# Minibinder design against a thioredoxin family protein

Target, a thioredoxin family protein from Phycisphaerae: MLPQSLRTTIPALLLMVTSCTTSKHIAFLGFDGCPNTPELRKRLVEAEPSLQIHDVDLLSLESSDYRLGWGAPTILVDNEDLFGVQPAKNGNASCRNWSGGLPSVEDIRKAIRRTP

Starting minibinder: QSFLGRQFAKQKKLFSPEDYEHFERAMANFLRELKKRKIELAAATDREVEEIVSSIIANDSMKDGVNEALAKRIINAIKEVAAEAKAEKLRQQQ

A model of the two together, with the target as the first chain:
């Protein structure tokens, strides 16, 4: 039976859709030494109070983890910066430069709602 | 704010903006190494700070812009943070 079972197997795209279809994954990259960490997390919670937030400790990331390139604090939606900033390419933990100030609660809410 | 947040803010006032970026990265990566070795910051010895931080600063991705004088300042600042962590731990036991 099954010859062409290759054509009847679950395509890789379907498996990816299944793993992604229930929710967008929100990761919060944090580090207590970075002073913006608690305030940005507070704003994220306020922007979407029902959101499940996966906290990621910057200190626990291996040097090969590309998320180190954003620094802390950073909000990721499906492993991409909420505001489209690209990660630096080095294996070092750092504090993210929010020189224009942290995004407002409304900025965060609008950005989250724009993602599919 | 957290202990580390207060220490980073304190050190930010003591370094130029450019030098502070080097301290920040060195301190964060020192803490990652302590966690990997299961060494508490409050228990880190001066020798461990010197050896670990010197190795971090010598890394090709970190050494640019860090001359010998800045490296010594960073090592000393990290020793100060470790000493403050020890003092904080002792205070919490009261």
């Amino acid at each position: 039976m099954l010859p062409q079972s290759l054509r009847t197997t679950i395509p890789a795209l379907l498996l990816m859709v299944t793993s992604c279809t229930t929710s967008k994954h929100i990761a919060f990259l944090g580090f207590d030494g970075c002073p913006n960490t608690p305030e940005l997390r507070k704003r994220l919670v306020e922007a979407e109070p029902s959101l499940q937030i996966h906290d990621v400790d910057l200190l626990s990331l291996e040097s090969s983890d590309y998320r180190l390139g954003w620094g802390a604090p950073t909000i990721l939606v499906d492993n991409e910066d909420l505001f489209g900033v690209q990660p630096a390419k080095n294996g070092n933990a750092s504090c993210r430069n929010w020189s224009g100030g942290l995004p407002s609660v409304e900025d965060i809410r609008k950005a989250i709602r724009r993602t599919p | 704010q957290s202990f580390l947040g207060r220490q980073f803010a304190k050190q930010k006032k003591l370094f130029s903006p450019e030098d502070y970026e080097h301290f920040e990265r060195a301190m964060a990566n020192f803490l990652r190494e302590l966690k990997k070795r299961k060494i508490e910051l409050a228990a880190a010895t001066d020798r461990e700070v010197e050896e670990i931080v010197s190795s971090i600063i010598a890394n090709d991705s970190m050494k640019d812009g860090v001359n010998e004088a800045l490296a010594k300042r960073i090592i000393n600042a990290i020793k100060e943070v470790a000493a403050e962590a020890k003092a904080e731990k002792l205070r919490q036991q009261q």

All structures and binding outcomes here were predicted, and none was measured.

## Helix 2 and the loops

The first mutant combined E24R and R32F in the binder's helix 2. E24 had hydrogen-bonded to the backbone of target C95. R32 had rested against target L59 and L68 and hydrogen-bonded to target S63 and the L61 and G91 backbones. Here the pair sharply lowered predicted binding relative to the starting design, which remained the incumbent. No reliable pose emerged, possibly because reversing one charge and removing another disrupted those hydrogen bonds.

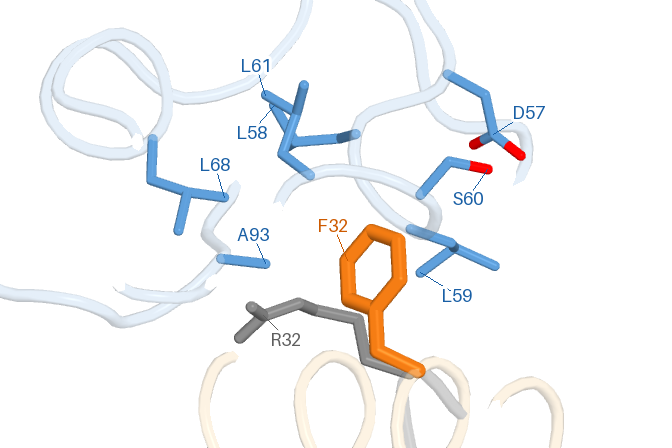
R32F overlaid on the earlier pose near target L59, L61 and L68, with the old side chain gray, the new one orange and target residues blue. These views use one predicted model apiece and draw its polar contacts as dashes; the text goes by what most predictions agree on, which may be fewer bonds.

Next came L4F, R25K and K35A. Binder L4 had touched target F31 and D32, and binder R25 target S94. Binder K35 had formed a salt bridge with target D57, lain against L59 and hydrogen-bonded to S60. The predicted outcome was a large loss. The binder could not be placed confidently; losing the salt bridge was a plausible cause, though not isolated.

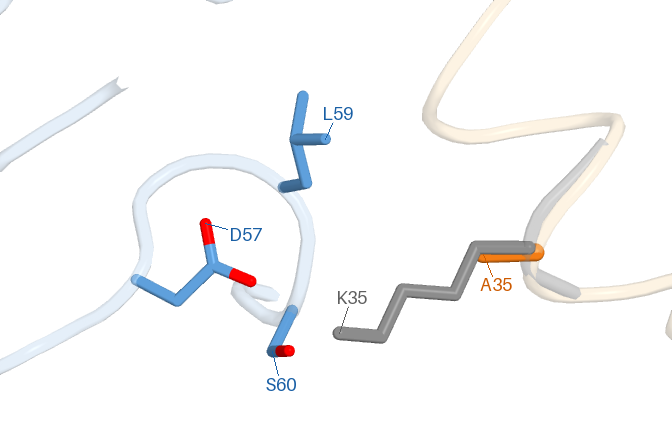
K35A overlaid on the earlier pose beside target D57, L59 and S60.

N67D changed a binder loop residue with no stable target contact. Predicted affinity was higher, and this mutant became the incumbent. The aspartate made no lasting contact either, leaving the gain unexplained.

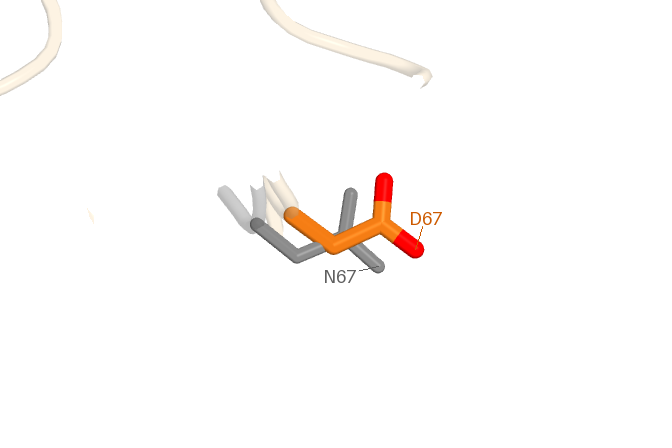
N67D, with no target residue close enough to draw.

E18D, G65D and A87P also altered binder positions outside the interface. Their computed effect on binding was strongly negative. The new residues did not engage the target, but binder R32 lost its hydrogen bond to target S63, among other shifts. Proline may have disturbed helix 4, although the substitutions were not separated.

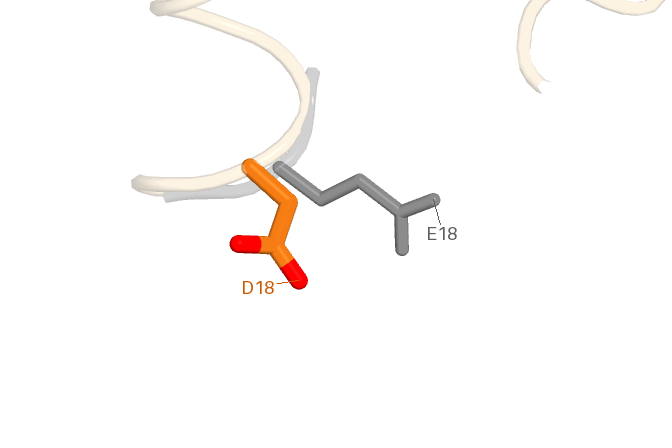
E18D, with no target residue nearby.

E24Q, S61D and A71K followed. Binder E24 had touched target C95, binder S61 had hydrogen-bonded to target N92, and A71 had no regular partner. The mutant was predicted to be a much worse binder than the incumbent. Q24 met target S94 and C95, D61 only grazed target N90, and binder N29 lost its hydrogen bond to the target A93 backbone. Weakened hydrogen bonding along this target loop may have contributed.

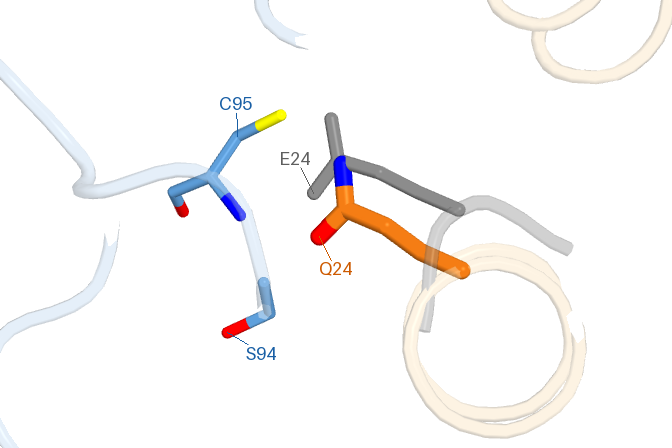
E24Q beside target S94 and C95.

K63L replaced a binder loop lysine that had no consistent target contact. This mutant was expected to bind far less avidly than the incumbent. The leucine also stayed off the target, while contacts shifted elsewhere: binder R25 left target S94 and binder E24 reached it. These mixed changes offered no clear explanation.

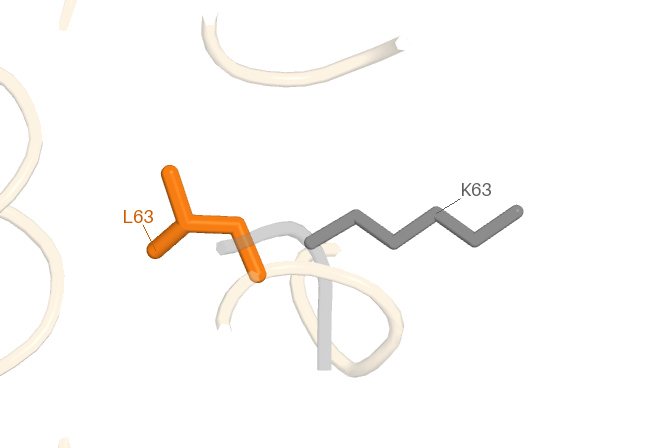
K63L, with no target residue within drawing range.

## Helices 1 and 2 around target F31

G5K added a long side chain to the binder's helix 1, where glycine had brushed target D32 and G33. Here the substitution greatly reduced predicted binding. The lysine only skimmed target D32, P35 and P38, and binder S2 lost its packing against target D32. Glycine probably allowed a close approach that lysine obstructed.

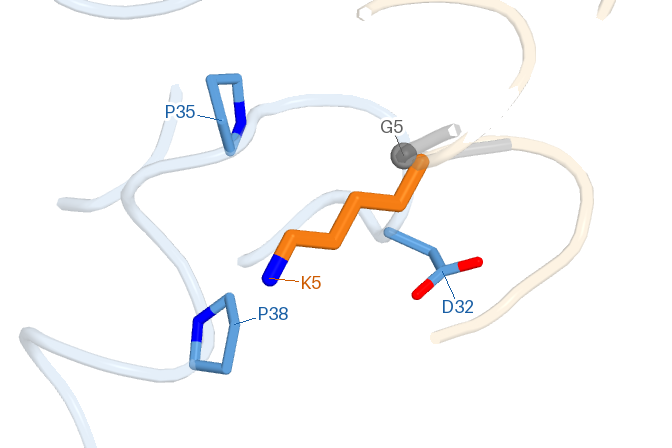
G5K near target D32, P35 and P38.

R25L, L31Y and K35A came together in helix 2. R25 had touched target S94, L31 had sat against target F31 and L59, and K35 had paired with target D57. Against the incumbent, the modelled outcome was a heavy loss, without a dependable pose. Tyrosine may have crowded the hydrophobic patch, and alanine could not keep the salt bridge, but their shares were unknown.

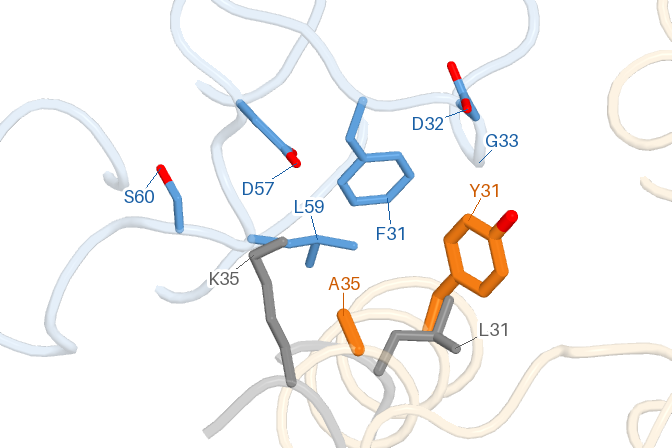
L31Y and K35A with target F31, D57, L59 and S60.

E18S and H22K changed helix 2 residues that had no persistent target contacts. Computed affinity was far lower. Neither replacement engaged the target, yet binder N29 stopped packing against target A93, and binder R32 lost target L68 and G91. The effect was presumably indirect.

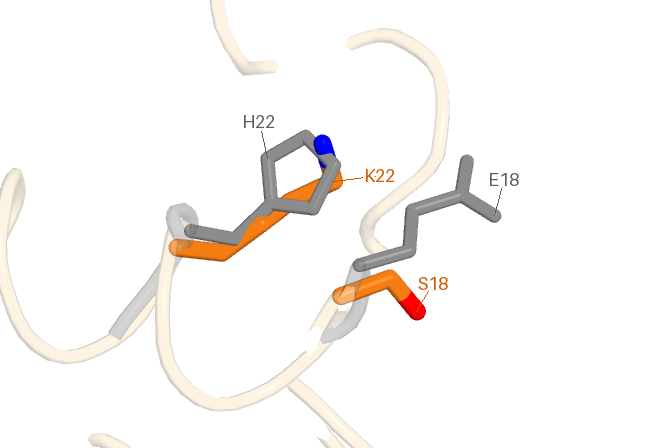
E18S and H22K, with no target residue nearby.

A28I was paired with A44V. Binder A28 had lain against target F31 and A93, while A44 sat in a loop outside the interface. The predicted effect on binding was positive, and both substitutions joined N67D in the incumbent. I28 kept alanine's partners and added target S94, although binder N29 and R32 shed some contacts. Isoleucine plausibly filled the space beside target F31 better; V44 made no regular contact, but its contribution could not be excluded.

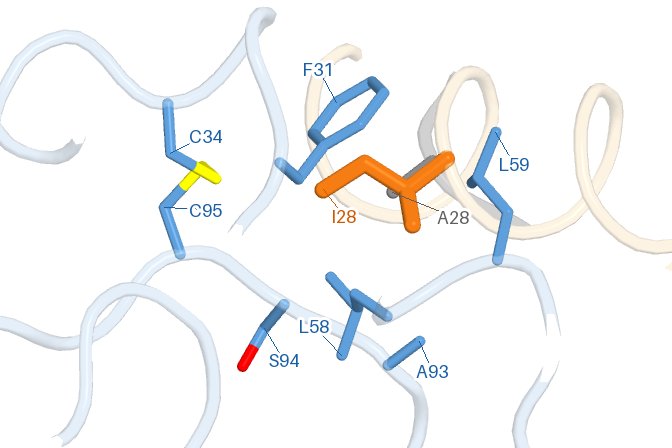
A28I among target F31, A93 and S94.

I28N, K35H and S61R then replaced that isoleucine, the lysine paired with target D57, and the serine bonded to target N92. The mutant was modelled as a far poorer binder than the incumbent. It had no trustworthy pose. A polar asparagine against target F31 and a shorter, mostly neutral histidine near target D57 were both plausible liabilities.

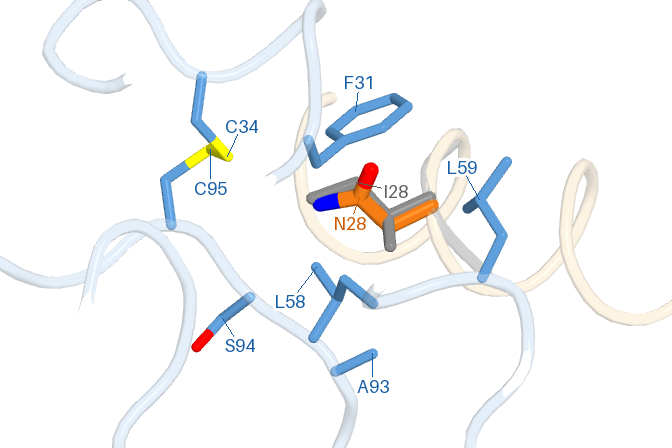
I28N overlaid on the earlier pose near target F31, A93 and S94.

## Binder loops and the surface near target L59 and N92

K38R and G65D altered binder loop residues without stable target partners. This mutant was expected to bind about as well as the incumbent, which was retained. Neither new residue engaged the target, and binder S61 lost its hydrogen bond to target N92, suggesting that this bond was dispensable. G65D was evidently tolerable in this setting.

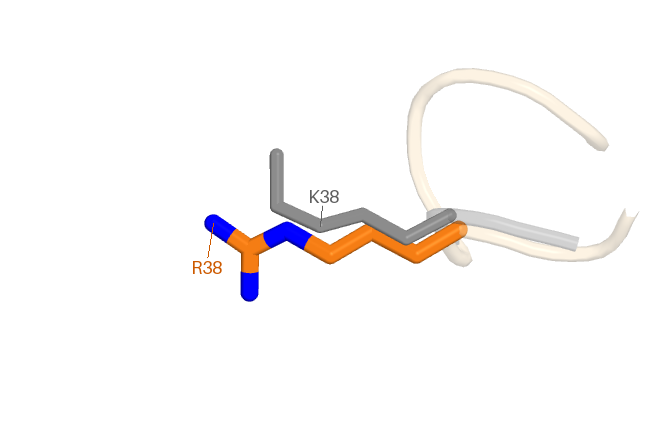
K38R, with no target residue close enough to draw.

A43S changed a noncontacting binder loop residue, and S61D replaced the serine bonded to target N92. Here the pair kept predicted binding steady and was not carried forward. D61 again only grazed target N90. Its tolerance suggested that S61D alone did not explain the earlier loss with E24Q and A71K, though the background differed.

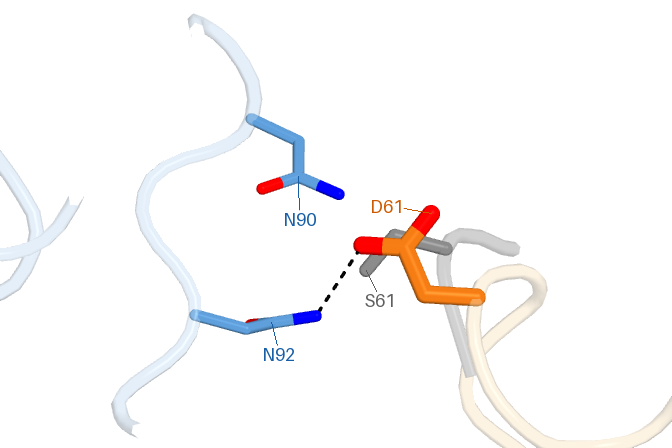
S61D near target N90 and N92.

E24D and R32F revisited helix 2. E24 had touched target C95, while R32 had lain against target L59, L68 and A93 and hydrogen-bonded to the L61 backbone. The computed outcome was a large loss. D24 scarcely reached target C95. F32 kept the packing but lacked the hydrogen bond, and binder K35 lost its salt bridge to target D57. Hydrophobic bulk seemed an inadequate replacement for arginine, although R32F was never tested without a change at position 24.

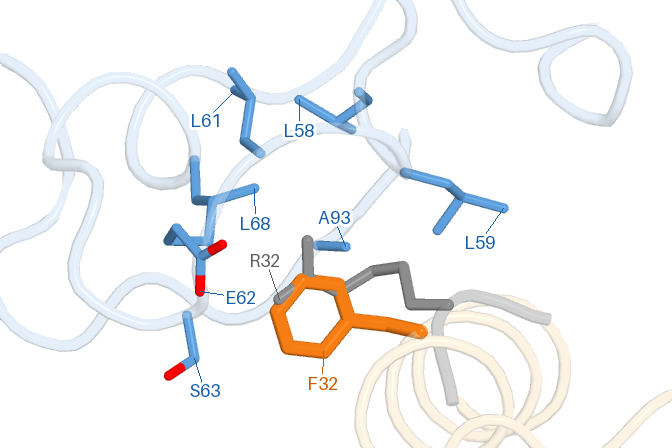
R32F among target L59, S63, L68 and A93.

F30I, G65D and A71K changed binder residues with no lasting target contact. Predicted affinity was similar, and the incumbent stayed. The replacements remained outside the interface, while binder D60 took over from S61 in hydrogen-bonding to target N92, perhaps compensating. Tolerance of A71K left E24Q the likeliest, though unproven, cause of their earlier shared loss.

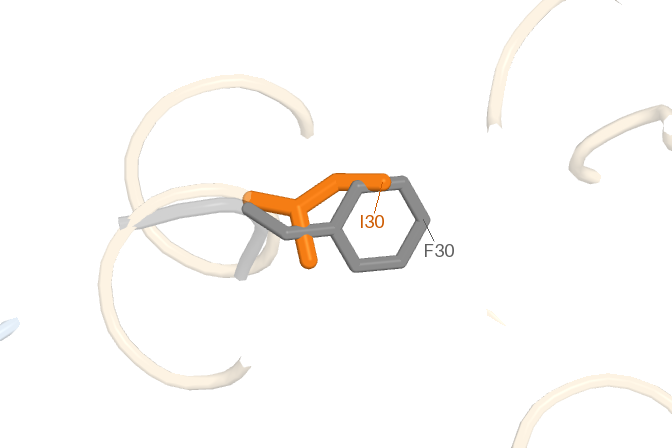
F30I, with no target residue within drawing range.

N29I and L31Y were combined in helix 2. N29 had hydrogen-bonded to the backbone of target A93, and L31 had rested on target F31 and L59. The modelled effect on binding was strongly negative, and no convincing pose was found. Isoleucine's side chain could not supply that hydrogen bond, and tyrosine may again have been too bulky or polar; either could have been responsible.

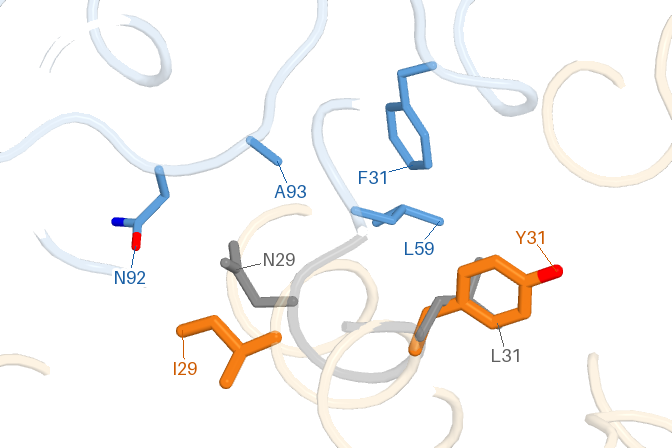
L31Y and N29I with target F31, L59, N92 and A93.

I56V in helix 3 accompanied the loop substitutions S61P and K63L. Of the old binder residues, only S61 had a regular contact, its hydrogen bond to target N92. The mutant was expected to bind more avidly than the incumbent and replaced it. None of the new residues held a target contact, but binder N29 regained packing against target N92 and A93, and binder R32 traded its contact with target A93 for a hydrogen bond to N92. Proline may have reshaped the loop, though no substitution could be credited separately. K63L alone had been predicted to hurt badly, so its effect apparently depended on context.

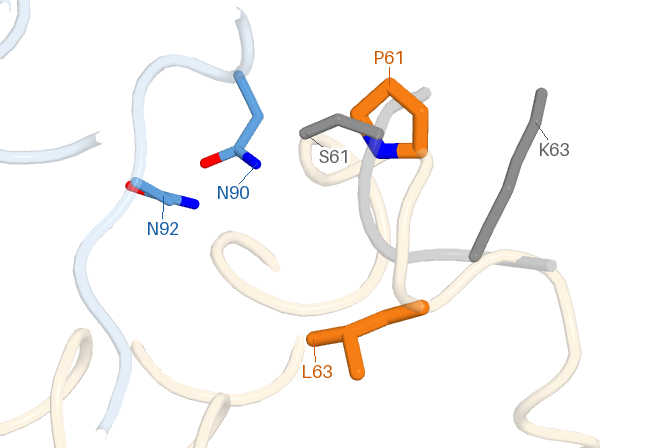
S61P and K63L near target N90 and N92.

## The whole interface

The best design carried A28I, A44V, I56V, S61P, K63L and N67D. It had a confidently modelled interface and was predicted to bind far better than the starting design.

Final sequence: QSFLGRQFAKQKKLFSPEDYEHFERAMINFLRELKKRKIELAAVTDREVEEIVSSVIANDPMLDGVDEALAKRIINAIKEVAAEAKAEKLRQQQ

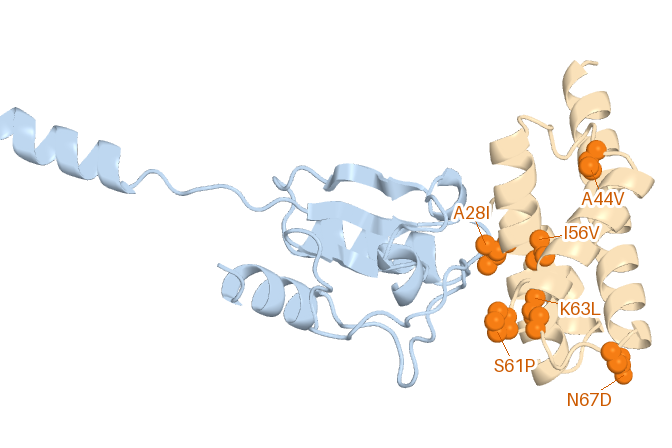
The final complex, with the target pale blue, the binder pale orange and side chains that differ from the start as orange spheres.

The predictions favored a nonpolar cluster around target F31, supplied by binder L4, F8, I28 and L31, with glycine rather than lysine at binder position 5. Around it, they favored side chains that combined packing with polar bonds: binder N29 for the target A93 backbone, binder R32 for target L59, L68 and the L61 backbone, and a positively charged binder K35 for target D57. Glutamate remained the preferred choice at binder position 24, beside target C95.

Every mutant that replaced binder E24, R25, N29, L31, R32 or K35 was predicted to bind much worse, although always alongside other substitutions. The results argued against removing those polar groups, enlarging binder position 31 to tyrosine or making position 28 polar. The hydrogen bond from binder S61 appeared expendable, while substitutions outside the interface moved predicted binding in both directions and could not be assumed harmless.